# Sequence changes in a minibinder against a polyketide cyclase/dehydrase

The target was a polyketide cyclase/dehydrase from Bacteroidota.

Target sequence: MVVKTTYNYNASAAELWPLLFNSKMDDKQPCYLLCGLPKPLECRLPDSQGGVGSTRECVSDKGTIQQRITEWVPGHKLSFQLEKTNLYFGPCVESILEQFELTDNNQVGCQITRTTTFRAKGPMAPVVSIPMFIGLKAIHRYVFSNWKRLSSNTSLHH

Starting minibinder sequence: MKYFKDDDFGYDEILELLKKMAKVFNTKEAKKFVKKLEKLIEKKKDDDDEELAFTIYSAVTKFYMYYMNGFSPDEFEEFIESI

Backbone model:
């Protein structure tokens, strides 16, 4: 199953790129759709390296997700694959691939597309995939909206 | 162009998943439940995404839990009417 979300930003790809692996969400209460879903808190590189083969870690209010970076093109593309999680959906998921693509618009702005490709386990996969699709879409919108607030609060001239 | 439009929630994808769900359960109850959600989506997909999506999320989760634990015909009808 594929969940795809696209947002437009006034900041450049170079300014947005670090948020993909080094960002903290603010205390803004998520929409009620995220009640009971893992609220994203922070994404980081535990080893501070980046690049293909490195670990990316996302911390939520309900647990953590460890991911393996599979594509690393600074300012253009970041891909990573679920490796380990203690979140409640872990037993229901066979795989999750996340892909970010950044497209500059002549240094005036940047478009970011997040594509999550997931596969649920077992014969009940079509049933489980519905709440997974909705949850992933809600998380996409929450993170992208938070990045709009972060990029607007960052002084691009200071 | 598509890159410059507001992002949609993906109700077409959800409708496809609901059709697959009906095939997995293959019962009168599952078909009735799926039809109820299909009608709800068609009626409200142009309204507030967050409210509709939460309703679908909650309803599918509840149906799955009732299916796994069993439910009486009366319990099922109350559930369907609550949607």
């Amino acid at each position: 199953m594929v969940v795809k979300t696209t947002y437009n930003y006034n900041a450049s790809a170079a300014e947005l790129w670090p948020l993909l692996f080094n960002s903290k969400m603010d205390d803004k209460q998520p929409c009620y759709l995220l009640c009971g879903l893992p609220k994203p808190l922070e994404c980081r590189l535990p080893d501070s390296q980046g690049g293909v083969g490195s670990t990316r870690e996302c911390v939520s209010d309900k647990g953590t997700i460890q991911q393996r970076i599979t594509e690393w093109v600074p300012g253009h593309k970041l891909s990573f694959q679920l490796e380990k999680t203690n979140l409640y959906f872990g037993p229901c998921v066979e795989s999750i691939l996340e892909q970010f693509e950044l497209t500059d618009n002549n240094q005036v702005g940047c478009q970011i597309t997040r594509t999550t490709t997931f596969r649920a386990k077992g014969p009940m996969a079509p049933v489980v995939s519905i709440p997974m699709f909705i949850g992933l879409k809600a998380i996409h919108r929450y993170v992208f909206s938070n990045w709009k607030r972060l990029s607007s609060n960052t002084s691009l001239h200071h | 162009m598509k890159y410059f439009k507001d992002d949609d929630f993906g109700y077409d994808e959800i409708l496809e998943l609901l059709k697959k769900m009906a095939k997995v359960f293959n019962t009168k109850e599952a078909k009735k439940f799926v039809k109820k959600l299909e009608k709800l989506i068609e009626k409200k997909k142009d309204d507030d995404d967050e409210e509709l999506a939460f309703t679908i999320y909650s309803a599918v989760t509840k149906f799955y839990m009732y299916y796994m634990n069993g439910f009486s015909p009366d319990e099922f009808e109350e559930f369907i009417e609550s949607i």

All structures and effects of sequence changes were predicted by computer, not measured.

1. Changing the binder's loop residue Asp8 to Ala and helix 1 residue Leu18 to Lys made the modelled interaction much weaker. The starting design remained the incumbent, the best so far and the basis for the next variant. Asp8 had made a backbone hydrogen bond to target Lys137, and Leu18 had rested against target Ile130. The variant could not be placed reliably, but a charge beside that nonpolar residue may have been costly.

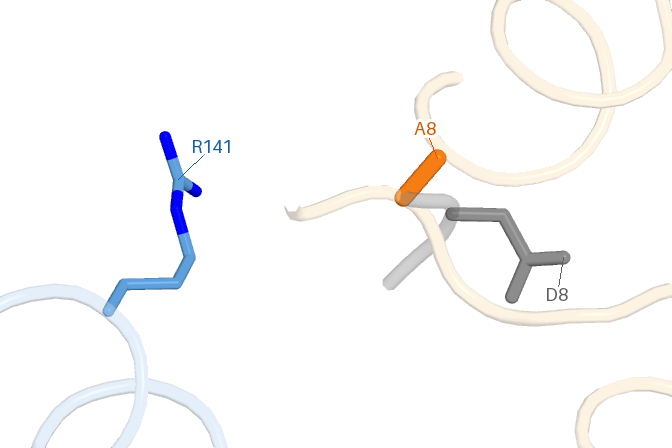
Asp8 to Ala near target Arg141, with the old side chain gray, the new one orange and target residues blue. Each close-up shows one of several predicted models, with close polar atoms joined by dashes; the text follows the consensus of the predictions, so the two can differ.

2. With Gly10 to Trp in the loop and Leu17 to Tyr in helix 1, the variant was expected to be a much weaker binder. Gly10 had grazed target Phe133, whereas tryptophan lay against target Lys137. Tyr17 kept leucine's target partners, Met1, Ser129 and Ile130, but binder Lys20 lost target Pro126. Added bulk or the loss of glycine's flexibility may have hurt, although the contacts gave no clear explanation.

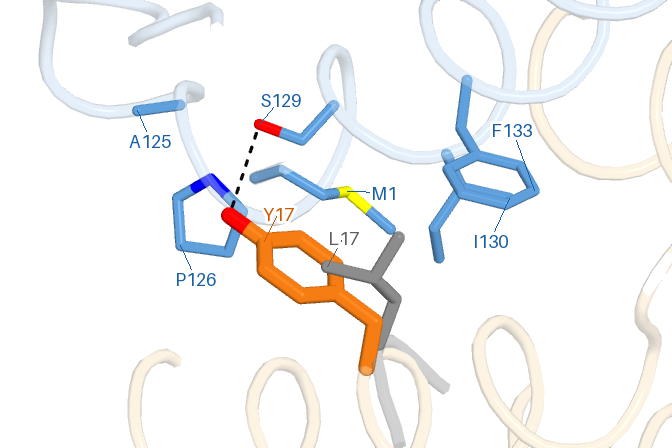
Leu17 to Tyr beside target Met1, Ser129, Ile130 and Phe133.

3. Met21 to Leu in helix 1 and Val60 to Arg in helix 3 greatly weakened the modelled interaction. The original side chains had touched target Val127 and Ile130, respectively, and no dependable arrangement emerged for the variant. A long, charged arginine plausibly suited this hydrophobic patch poorly, though its effect was not isolated.

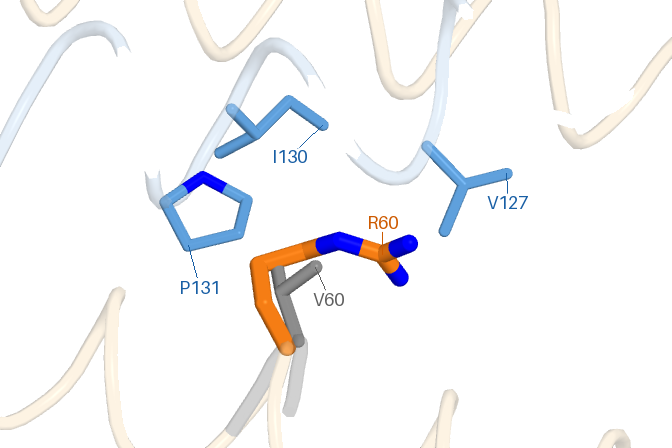
Val60 to Arg, overlaid on the incumbent's pose, with target Val127, Ile130 and Pro131.

4. Two helix 1 changes, Leu17 to Ile and Phe25 to Lys, gave a far weaker predicted binder. Leu17 had met target Met1, Ser129 and Ile130, while Phe25 had covered target Met124 and Val127. The variant's placement was uncertain. Lysine may have been a poor cover for nonpolar groups, and isoleucine's branch near the backbone may have altered the fit.

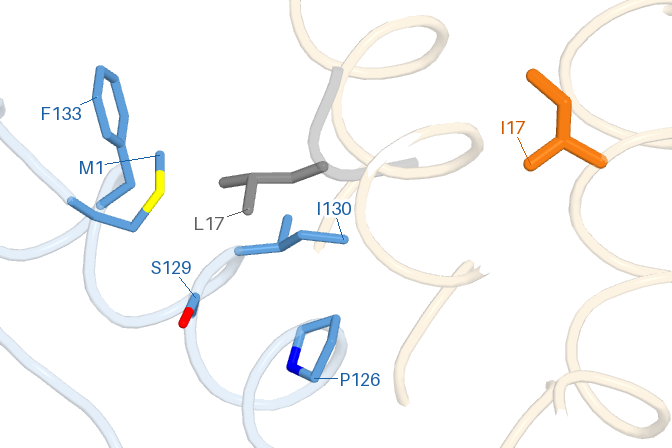
Leu17 to Ile, overlaid on the incumbent's pose, with target Met1, Ser129 and Ile130.

5. After loop residue Asp49 was changed to Tyr and helix 3 residue Ile56 to Met, the modelled interaction became much weaker. A salt bridge to target Arg141 gave way to a hydrogen bond and packing, and Met56 only brushed target Ile134, against which isoleucine had sat. New hydrogen bonds from binder residues 4 to 6 to target Asn8 apparently could not compensate.

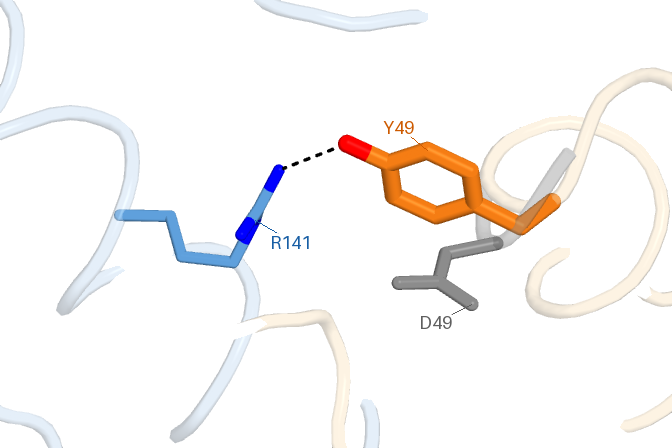
Asp49 to Tyr beside target Arg141.

6. The variant with Phe4 to Asn in the N-terminal loop and Tyr57 to Phe in helix 3 was expected to bind much more weakly. Residue 4 had little target contact in either form. Phe57 kept tyrosine's partners and added target Cys35 and Gly135, but the binder shifted, losing contacts with target Leu33, Pro126 and Ser129. Neither change could be blamed alone.

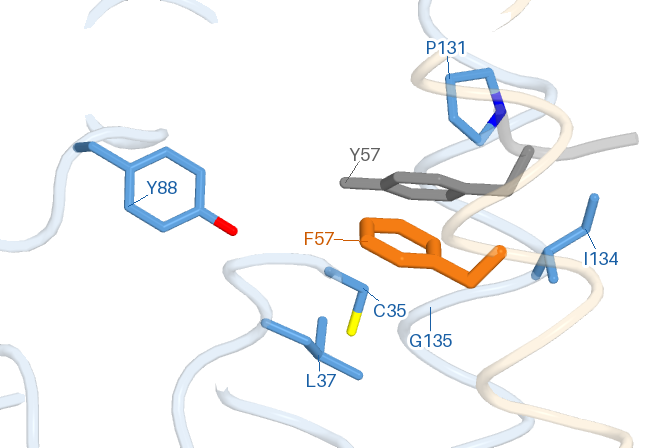
Tyr57 to Phe among target Cys35, Leu37, Pro131, Ile134 and Gly135.

7. Tyr3 to Asn and Phe9 to Trp, both in the N-terminal loop, made the modelled interaction stronger, and this variant became the incumbent. Residue 3 had no persistent contact before or after. Phe9 had lain against target Ile134, Lys137 and Arg141; Trp9 exchanged Ile134 for Ala138. The binder shifted, and its Asp6 gained hydrogen bonds to target Asn8 and a salt bridge to target Lys148. The broad indole ring may have suited the long lysine and arginine side chains, but the two changes were not tested separately.

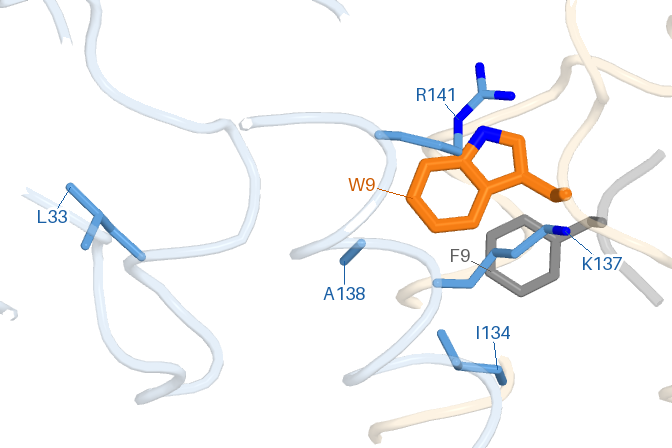
Phe9 to Trp beside target Ile134, Lys137, Ala138 and Arg141.

8. In the same loop, Asp6 to Trp and Asp8 to Phe left the modelled interaction far weaker. Asp8 had only skimmed the target, but Asp6 had engaged target Tyr7, Asn8 and Lys148. The variant had no trustworthy pose. Removing two negative charges near a basic surface, including one in a salt bridge, was a plausible cause.

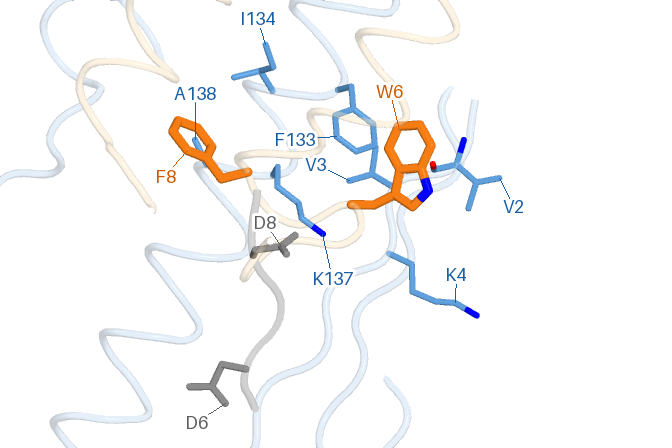
Asp6 to Trp and Asp8 to Phe, overlaid on the incumbent's pose, with target Lys4, Phe133 and Lys137.

9. Predicted binding was essentially unchanged by Glu13 to Ser in helix 1 and Phe54 to Met in helix 3, so neither was kept. Ser13 still touched target Phe133. Met54 retained target Tyr32 and Cys35 while giving up Cys31 and Ala138, suggesting that a ring was not essential there.

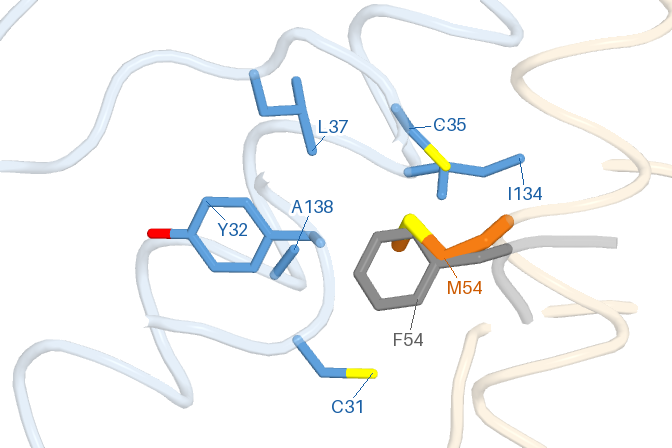
Phe54 to Met among target Cys31, Tyr32, Cys35 and Ala138.

10. Leu17 to Thr in helix 1, with Ser82 to Thr in helix 4, was expected to give a weaker binder. Residue 82 made no lasting contact in either form. Thr17 kept target Ile130 and reached Met1 but lost Ser129 and Phe133, while binder Met21 lost target Ile130. The smaller, more polar threonine probably filled this site less well than leucine.

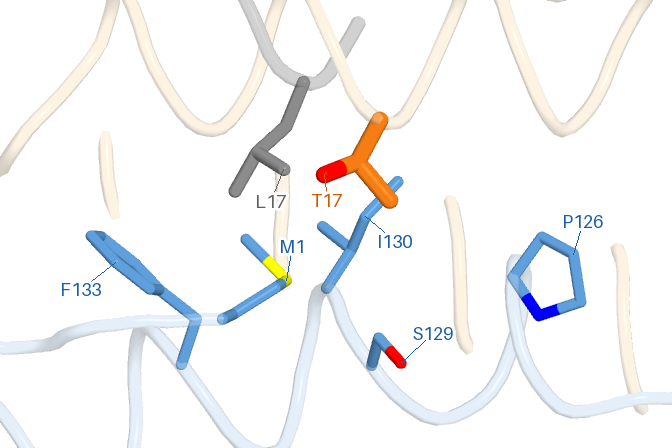
Leu17 to Thr beside target Met1, Ser129, Ile130 and Phe133.

11. Within helix 3, Tyr57 to Val and Tyr64 to Met weakened the modelled interaction. Met64 preserved the contacts with target Met124 and Val127. Val57 still met target Pro131 and Ile134 but no longer reached Cys35 or Leu37. This suggested that a large side chain at position 57 helped span the target's helix and neighbouring loop.

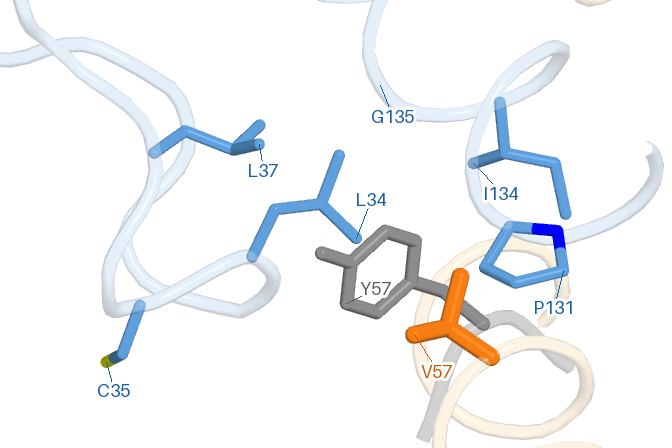
Tyr57 to Val among target Cys35, Leu37, Pro131 and Ile134.

12. Combining Met21 to Ile in helix 1 with Phe54 to Ala in helix 3 strengthened the modelled interaction, and both changes joined the incumbent. Residue 21 moved from target Ile130 to Pro126 and Val127. Ala54 touched only target Leu33, where phenylalanine had met Cys31, Tyr32, Cys35 and Ala138. Meanwhile, binder Asn3 took over from Asp6 at target Tyr7 and Asn8, pairing backbone to backbone with the latter. A smaller residue 54 may have let the binder settle differently, although Ile21 could equally have contributed.

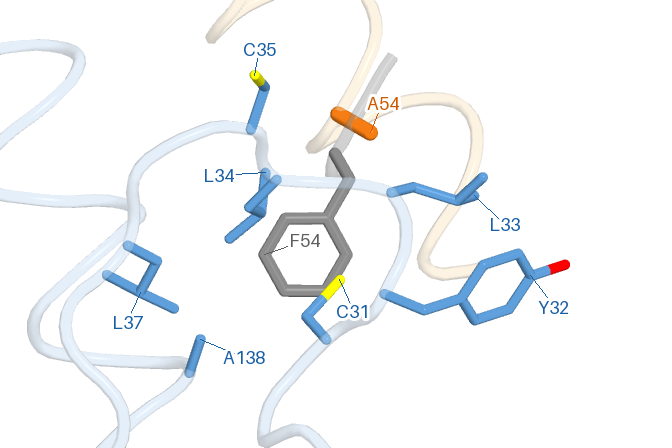
Phe54 to Ala near target Cys31, Tyr32, Leu33, Cys35 and Ala138.

13. Lys32 to Leu and Val34 to Ala, both in helix 2, produced a weaker predicted binder. Neither position consistently touched the target before or after, yet binder Asn3 lost contacts with target Tyr7 and Asn8. An indirect effect through the binder's own fold was possible, but no local contact explained the result.

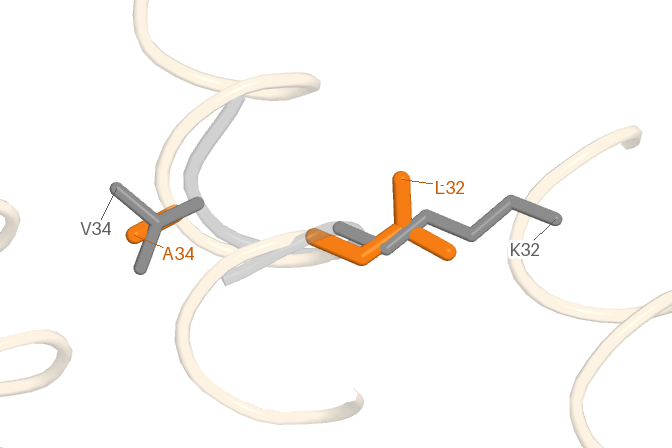
Lys32 to Leu and Val34 to Ala, with no target residue close enough to be drawn.

14. With Lys5 to Val in the loop and Tyr57 to Phe in helix 3, the modelled interaction stayed about the same, and the incumbent was retained. Val5 kept the backbone hydrogen bond to target Thr6, which needs no particular side chain. Phe57 preserved packing against target Leu34, Pro131 and Ile134, suggesting that tyrosine's hydroxyl added little in this design.

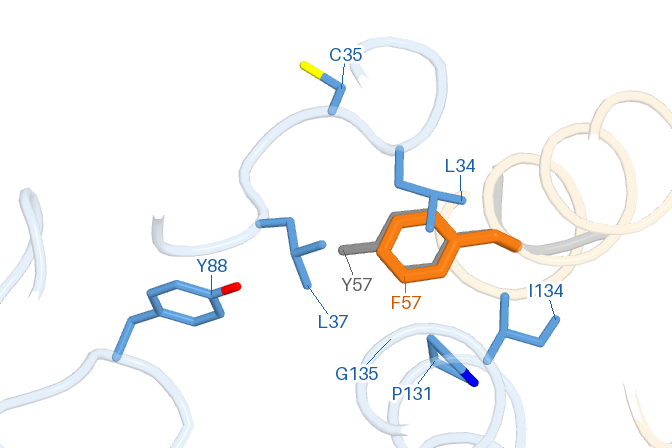
Tyr57 to Phe beside target Leu34, Cys35, Pro131 and Ile134.

15. Pairing Tyr57 to Phe with Tyr67 to Val, also in helix 3, made no appreciable difference to predicted binding, and the pair was not adopted. Phe57 again held the same partners, and Val67 touched target Met124 as tyrosine had. A smaller nonpolar side chain seemed sufficient for that contact.

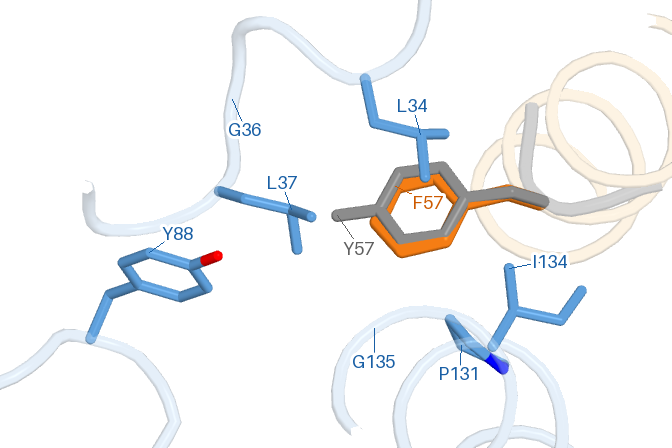
Tyr57 to Phe with target Leu34, Gly36, Pro131 and Ile134.

16. A variant carrying Val24 to Lys in helix 1 and Tyr57 to Phe was expected to bind about as well as the incumbent, which stayed. Phe57's partners were unchanged. Unlike valine, Lys24 reached target Pro123 and Pro126 and hydrogen-bonded to the Pro123 backbone. Binder Lys20 lost target Pro126, however, perhaps offsetting the gain.

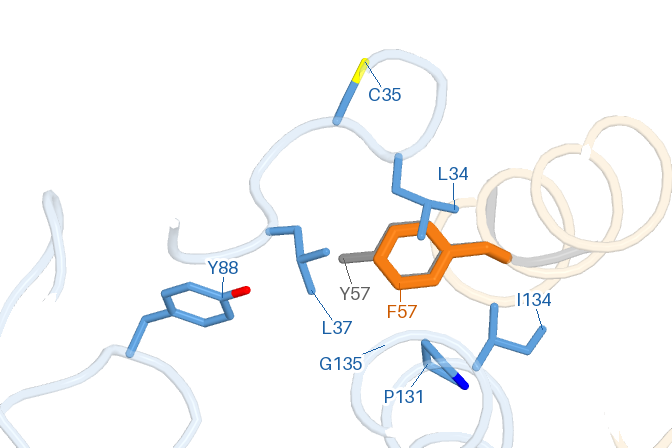
Tyr57 to Phe near target Leu34, Tyr88, Pro131 and Ile134.

17. Lys5 to Val in the loop and Thr61 to Ile in helix 3 made the modelled interaction much weaker. Thr61 had scarcely reached target Pro131, whereas Ile61 pressed against target Ile134. The binder shifted, residue 5 lost its backbone pairing with target Thr6, and binder Asp6 replaced Asn3 at target Tyr7 and Asn8. Because Val5 had been tolerated in variant 14, Ile61 or the combination was the likelier cause.

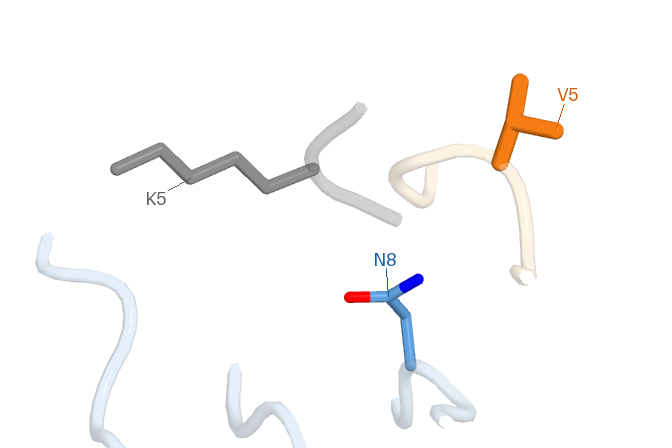
Lys5 to Val near target Asn8, with the incumbent overlaid on the variant's pose.

The best design overall was variant 12, which carried Tyr3 to Asn, Phe9 to Trp, Met21 to Ile and Phe54 to Ala. Its interface was confidently predicted, and it was expected to be a stronger binder than the starting design.

Final sequence: MKNFKDDDWGYDEILELLKKIAKVFNTKEAKKFVKKLEKLIEKKKDDDDEELAATIYSAVTKFYMYYMNGFSPDEFEEFIESI

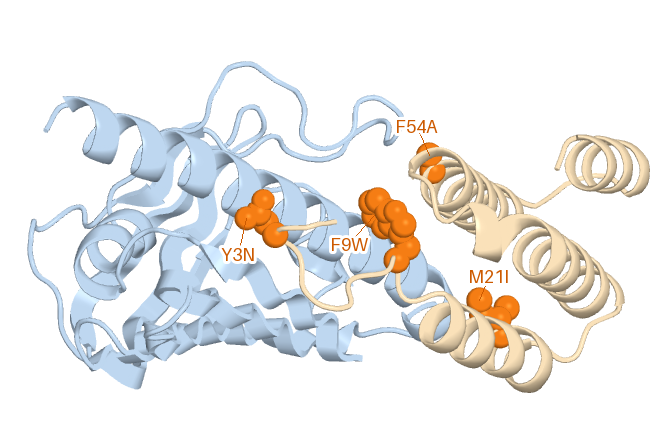
The whole final complex, with the target pale blue, the binder pale orange and side chains that differ from the start as orange spheres.

For this target, the predictions favored a hydrophobic face against the stretch from target Met124 to Ile134. Binder Ile14, Leu17, Leu18, Ile21 and Phe25 supplied it from helix 1, and Ile56, Tyr57, Val60 and Tyr64 from helix 3. Leucine fared best at position 17, either tyrosine or phenylalanine served at 57 in the final design, and alanine sufficed at 54. In the binder's loop, the favored arrangement placed Trp9 against target Lys137 and Arg141, acidic Asp7 in salt bridges with both, and the backbones of residues 3 and 5 along the target strand at Asn8 and Thr6.

The predictions disfavored variants with positive charges at binder positions 18, 25 or 60, aromatic replacements for the loop aspartates, or added bulk at 10 or 61. Every change was made alongside another, so these preferences for single positions remained inferences.